# Fitting a minibinder to a Parcubacteria phosphoribosyltransferase domain

How does a small helical protein grip a surface where greasy side chains lie among charges and exposed loop backbone? It has to cover the hydrophobic groups without stranding the polar ones. That was the problem posed by our target, a phosphoribosyltransferase domain-containing protein from the Parcubacteria group.

The target sequence: MKPPCSCCRYYRGHEFEKDVDRLWQMLLDINFDGVYGPPRGGLTLATALSHRLDIPQFLDGPKSRQTLVVDDIADKGTTLRPFADKGNLIITLFYHKQSITIPNIWLHEKKNKFIIYFWEKQECVNKNKSRS

Our 81-residue starting binder: QLSEEEFARIVERLAKGGPSELQARAYQARLRVLEAAEQGEEAKQRAIEEFIAMLKEDYRKATDFKDKAVLSAQIYWLEHQ

The predicted pose of the binder on its target:
Amino acid sequence: MKPPCSCCRYYRGHEFEKDVDRLWQMLLDINFDGVYGPPRGGLTLATALSHRLDIPQFLDGPKSRQTLVVDDIADKGTTLRPFADKGNLIITLFYHKQSITIPNIWLHEKKNKFIIYFWEKQECVNKNKSRS
Amino acid sequence: QLSEEEFARIVERLAKGGPSELQARAYQARLRVLEAAEQGEEAKQRAIEEFIAMLKEDYRKATDFKDKAVLSAQIYWLEHQ
Repeated sequence: MKPPCSCCRYYRGHEFEKDVDRLWQMLLDINFDGVYGPPRGGLTLATALSHRLDIPQFLDGPKSRQTLVVDDIADKGTTLRPFADKGNLIITLFYHKQSITIPNIWLHEKKNKFIIYFWEKQECVNKNKSRS
Repeated sequence: QLSEEEFARIVERLAKGGPSELQARAYQARLRVLEAAEQGEEAKQRAIEEFIAMLKEDYRKATDFKDKAVLSAQIYWLEHQ
């Protein structure tokens, strides 16, 4: 197990399992036509929610305003802005307060740390070039 | 966990960014509970109970799926305090 450094936050598989369950409970009575996660960061959450909510996963973008749009983080917010402008519901695991797009639902604040997801092959790096 | 001040700023941006009135009420309910918590546990619990009831009624009346989702998320947050 790698020790965390103060500039990074490891997002582990057990946290993800709990977060998907939380989102499922929040959403189970809502009718979406499917889920879209912008690649690559959105793919893991979109696939998990597609299974739990029993809805299609779309790979080429949302099909309508009723498509759930999900991502790992709203950091700069530029990727999510077009979907928010079209009226899609936006859900992220993490939110950076400086994002130009505010998700409708987010589970965690980034708090100026580099997020390392359990599904990524990443190491804690210098703060000069955060990718999240 | 966001601080009360950070959450208030986010709610203000959302209100300006055009959420429906139902979505705005859901975010504001969470803010009001955080404010009540500063007054003590008893005030926090009274606020939670009051706002859960209000948001569940809003949820029952809501017809837009996005409104329902935002309401459901804030109700969930309130129930798991």

All structures and binding effects here were model predictions, not experimental findings.

## I10V + Q39E

The predicted consequence of I10V + Q39E for complex formation was a gain. In binder helix 1, the smaller Val10 kept the target's Tyr95 and Trp106 but let go of Ile102. Binder position 39 made no lasting contact either way. Neither swap could claim sole credit, and both entered the current lead.

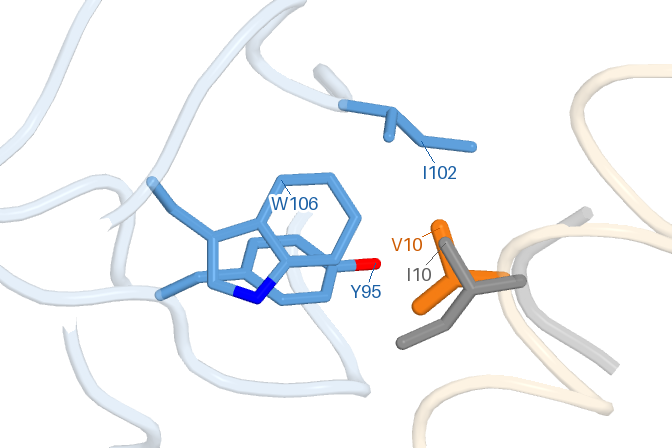
I10V beside target Tyr95, Ile102 and Trp106, with the old side chain gray, the new orange and target residues blue. Throughout, dashed lines are the polar contacts of just the one model drawn; the description keeps to bonds found in a majority of the models.

## S3H

With S3H, modelled target engagement improved. In the binder's opening loop, Ser3 had grazed target Glu109, and His3 also brushed Lys111. The benefit may have arisen elsewhere, as binder Gln23 and Val70 engaged target Asn104 and binder Tyr27 met Trp106, although contacts with target Arg65 disappeared. We carried His3 forward.

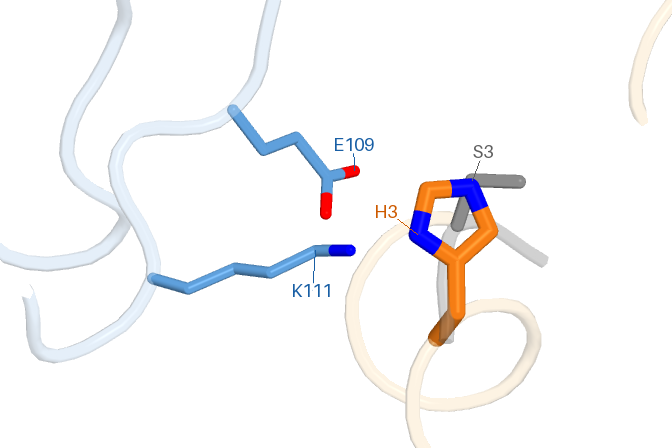
S3H beside target Glu109 and Lys111.

## K66Q + A73S

If tested, K66Q + A73S should come out far behind the current lead. In binder helix 4, Gln66 preserved lysine's hydrogen bond to the target's Gly87 backbone and added one to Arg65. Binder Ser73 still lay against target Met26 and Ile105, where burying a hydroxyl may have been costly.

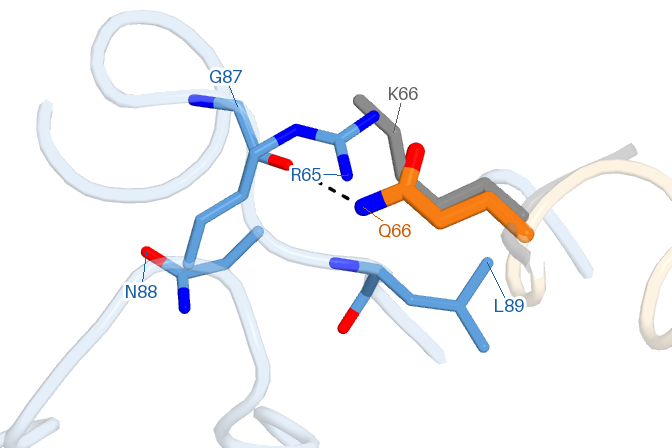
K66Q with target Arg65, Gly87, Asn88 and Leu89.

## F7Y

For F7Y, the prediction was a large loss. Binder Phe7 had rested on target Trp106, whereas tyrosine found no stable partner, and binder Glu6 lost its salt bridge to target Lys97. The added hydroxyl perhaps disturbed how helix 1 sat.

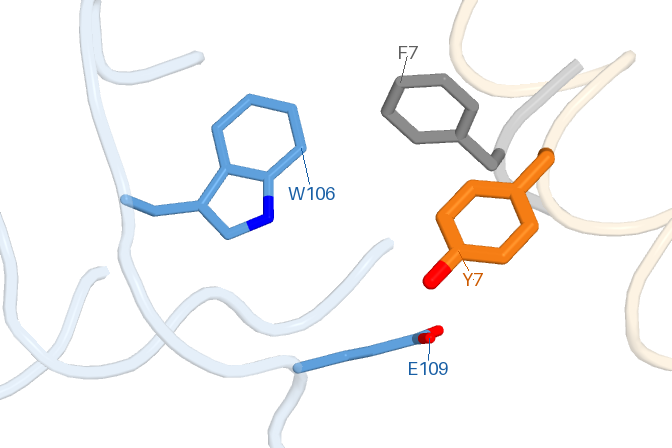
F7Y near target Trp106 and Glu109.

## R13L + Y59F

R13L + Y59F sharply reduced computed engagement. Binder Arg13 had hydrogen-bonded to the target backbone at Lys97 and Ser99. Leucine lay against target Ile102 and Trp106 but could not donate those bonds, a plausible cost. Binder Phe59 sat closer against target Ile30 than tyrosine had.

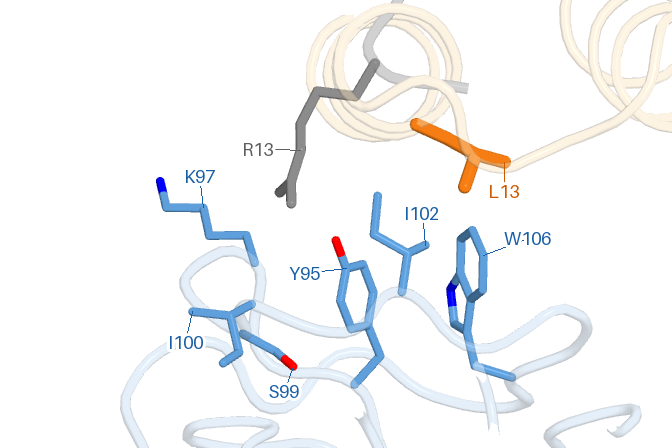
R13L with target Tyr95, Lys97, Ser99, Ile100, Ile102 and Trp106.

## V10A + S72A

V10A + S72A was expected to trail the current lead badly. Binder Val10, by now touching target Tyr95, Ile102 and Trp106, lost them all as alanine. Binder Ala72 lacked the hydroxyl that had bonded to the target's Met26 backbone. Either subtraction could have hurt.

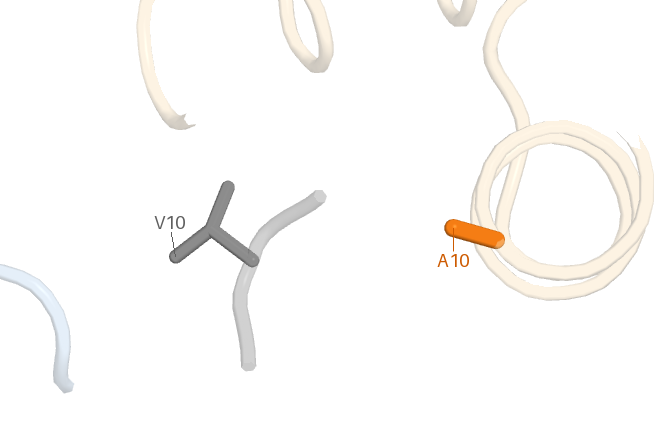
V10A, with the old binder superimposed on the new pose and no target residue close enough to draw.

## A73L + Y76W

The modelled consequence of A73L + Y76W was a large loss. Binder Ala73 had nestled against target Met26 and Ile105, and binder Tyr76 against Arg22, Gln25 and Met26. With both enlarged, no reliable pose emerged, so crowding was only a guess.

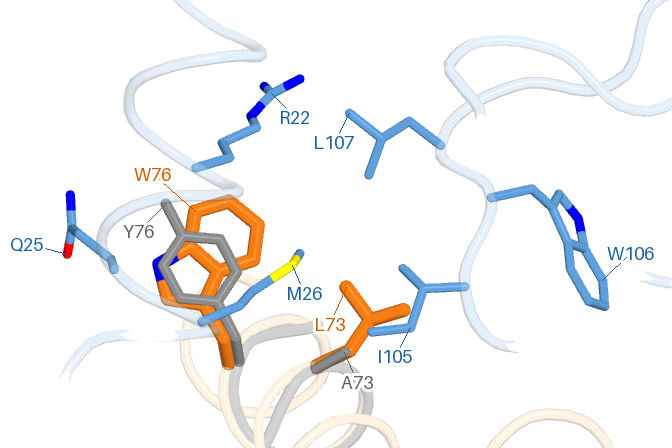
Y76W + A73L overlaid on the earlier pose, with target Arg22, Gln25, Met26, Ile105 and Trp106.

## E6D

E6D left predicted engagement comparable to the current lead. Like glutamate, binder Asp6 paired with target Lys97 while sitting near the like-charged Glu109. A shorter acid apparently sufficed, but Glu6 stayed.

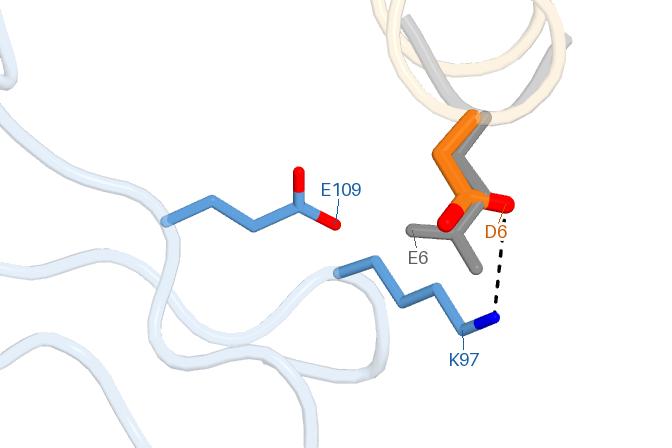
E6D with target Lys97 and Glu109.

## I52L

Put to the test, I52L should fall behind the current lead. Neither isomer in binder helix 3 held a target contact, so the interface offered no explanation.

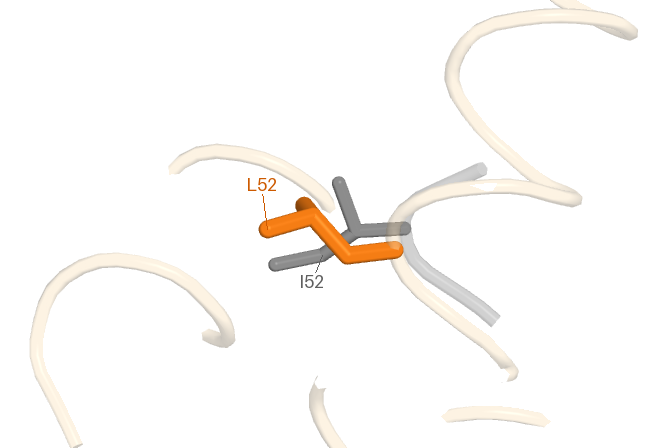
I52L, with no target residue close enough to draw.

## E6L + S72V

For complex formation, E6L + S72V meant a large predicted loss. The swaps removed the binder's charged partner for target Lys97 and its hydroxyl for the Met26 backbone. Those polar links may have mattered, but the model could not place this variant with confidence.

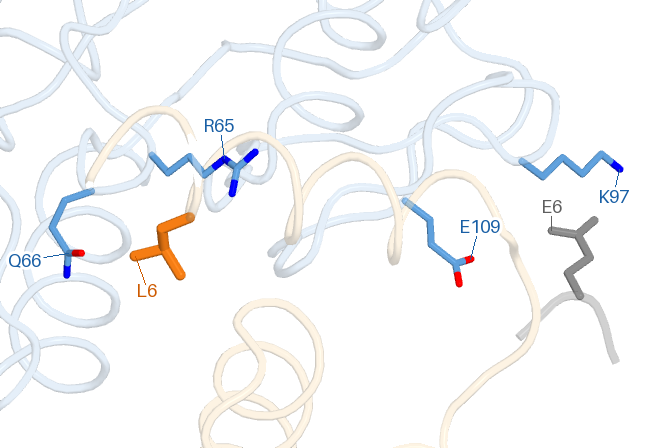
E6L overlaid on the earlier pose, with target Arg65, Gln66, Lys97 and Glu109.

## F65A + A69G

Under F65A + A69G, computed engagement dropped steeply. Binder Phe65 had covered target Ile30, Phe32 and Gln66, while binder Ala69 met Leu89. The smaller replacements kept none of this, and the pose shifted, as though helix 4 had lost its footing.

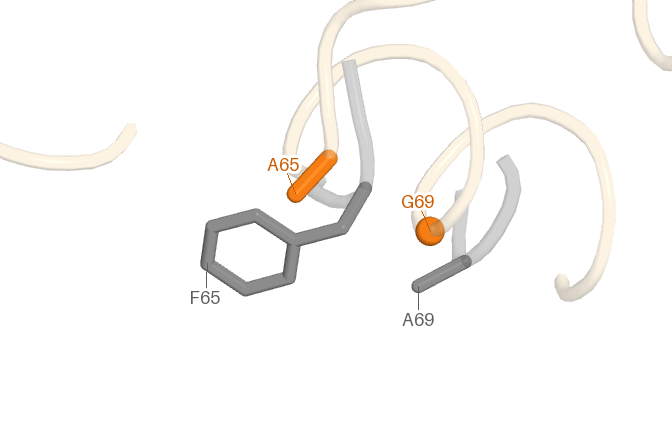
F65A + A69G, with the old binder superimposed on the new pose and no target residue within drawing range.

## V10A + V70T + A73I

V10A + V70T + A73I was predicted to finish far behind. Binder Ala10 merely grazed target Ile102, and binder Thr70 traded valine's contact with Asn104 for a brush with Leu89. Binder Ile73 left target Met26 and reached Leu27 and Ile30, keeping Ile105. That new packing apparently could not offset the losses.

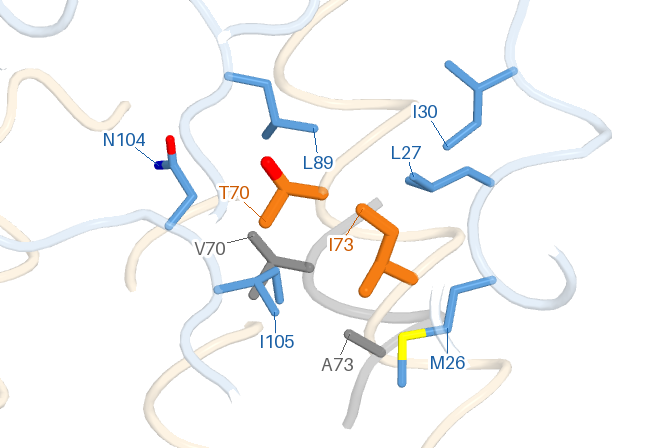
A73I + V70T with target Met26, Leu27, Ile30, Leu89, Asn104 and Ile105.

## Q23M + K68R

The computed consequence of Q23M + K68R was a loss. In binder helix 2, methionine could not reproduce the amide hydrogen bond from Gln23 to target Asn104, a likely contributor. Binder Arg68, like lysine, only skimmed target Ile30.

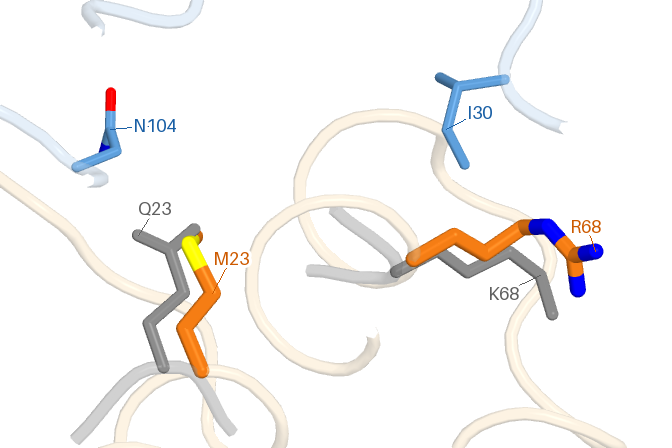
Q23M + K68R with target Ile30 and Asn104.

## A24S

A24S greatly weakened predicted engagement. Binder position 24 had no steady target contact before or after, yet binder Val10 and Arg13 slipped off target Ile102. A hydroxyl here may have altered how the binder's own helices fitted together.

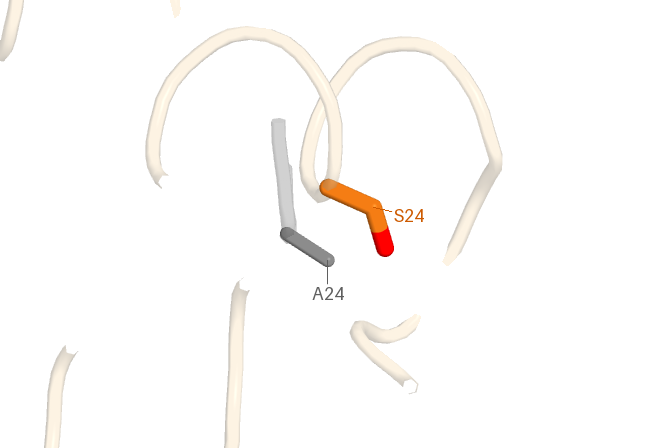
A24S, with no target residue near enough to show.

## R13L + A73G + Y76R

If made, R13L + A73G + Y76R should land far behind the current lead. The binder surrendered its donor to the target's Lys97 and Ser99 backbone, its methyl against Ile105, and its ring beside Arg22, where a positive charge might be repelled. Without a trustworthy pose, we could not apportion blame.

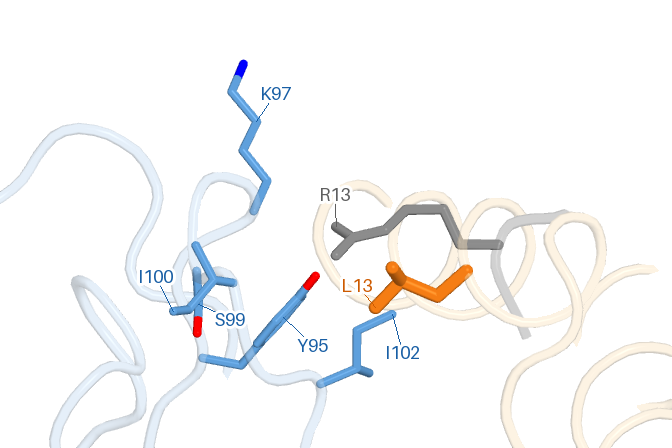
R13L overlaid on the earlier pose, with target Tyr95, Lys97, Ser99, Ile100 and Ile102.

## E6N + A69F

E6N + A69F brought a large modelled loss. Binder Asn6 had no charge to offer target Lys97, and binder Phe69 put a ring where a methyl had met Leu89. A clash was plausible, though the pose was too uncertain to show one.

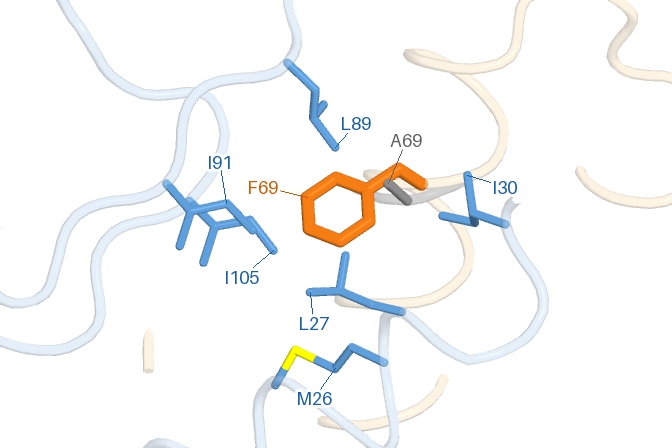
A69F with target Met26, Leu27, Ile30, Leu89, Ile91 and Ile105.

## H3S + E4V + Y59H

With H3S + E4V + Y59H, predicted engagement improved. The binder's restored Ser3 only brushed target Lys111, position 4 stayed clear of the target, and His59 gave up tyrosine's faint touch on Asp29 and Ile30. The gain may have been indirect: binder Leu2 settled on target Lys97 and Glu109, while binder Glu6 escaped Glu109 and paired with Lys111. Binder Phe7 and Ser72 lost their contacts, so those were apparently dispensable. All three swaps entered the current lead.

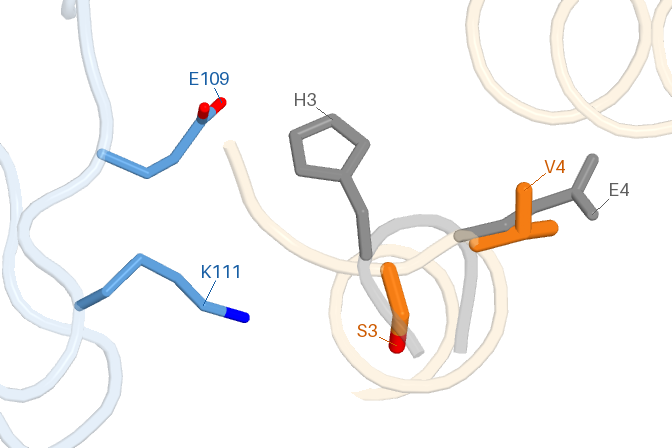
H3S + E4V with target Glu109 and Lys111.

## V10L + Q23Y + A24I

V10L + Q23Y + A24I was expected to come out behind the current lead. Binder Leu10 kept valine's partners, binder Tyr23 still bonded to target Asn104, and binder Ile24 stayed off the interface. These contacts explained little, though binder Glu6 lost its bridge to target Lys111.

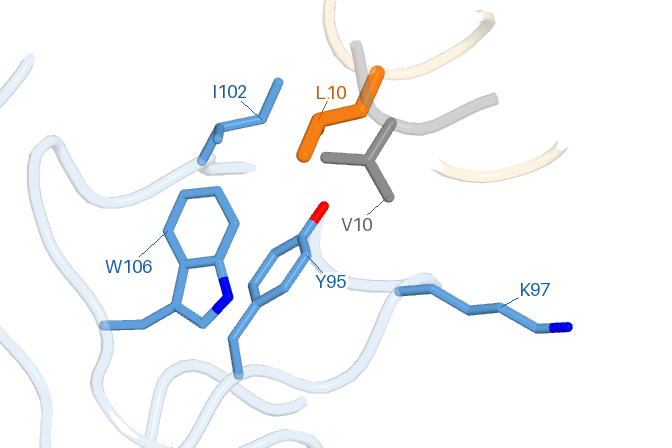
V10L with target Tyr95, Lys97, Ile102 and Trp106.

## What this target asked of a binder

The best design carried E4V + I10V + Q39E + Y59H and was predicted to bind far better than the start, with a confidently modelled interface.

Its sequence: QLSVEEFARVVERLAKGGPSELQARAYQARLRVLEAAEEGEEAKQRAIEEFIAMLKEDHRKATDFKDKAVLSAQIYWLEHQ

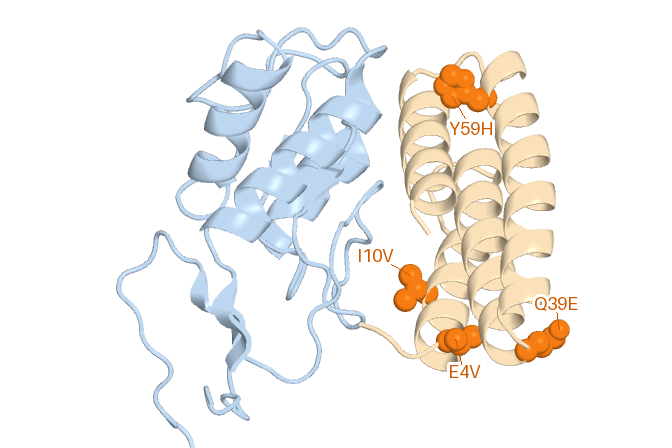
The final complex, with the target pale blue, the binder pale orange and side chains changed from the start as orange spheres.

The predictions favored two gripping helices, though grouped swaps left many individual preferences inferred. On binder helix 1, they favored a modest branched hydrophobe at position 10 against target Tyr95, Ile102 and Trp106. Around it went an acid at binder position 6 for a target lysine, and arginine at 13 for the Lys97 and Ser99 backbone. From helix 2, binder Gln23 and Tyr27 supplied hydrogen bonds to target Asn104.

On binder helix 4, the models favored aromatics flanking small residues: Phe65 over target Ile30 and Phe32, Tyr76 along Arg22, Gln25 and Met26, and alanines at 69 and 73 facing Leu89 and Ile105. Binder Lys66 anchored the target's Gly87 backbone.

The predictions argued against resizing those alanines, trimming binder Val10 or Phe65, and removing the charges at 6 and 13. They also disfavored hydroxyls at binder positions 7 and 24, and leucine at 52, a reminder that residues with no target contact could still matter.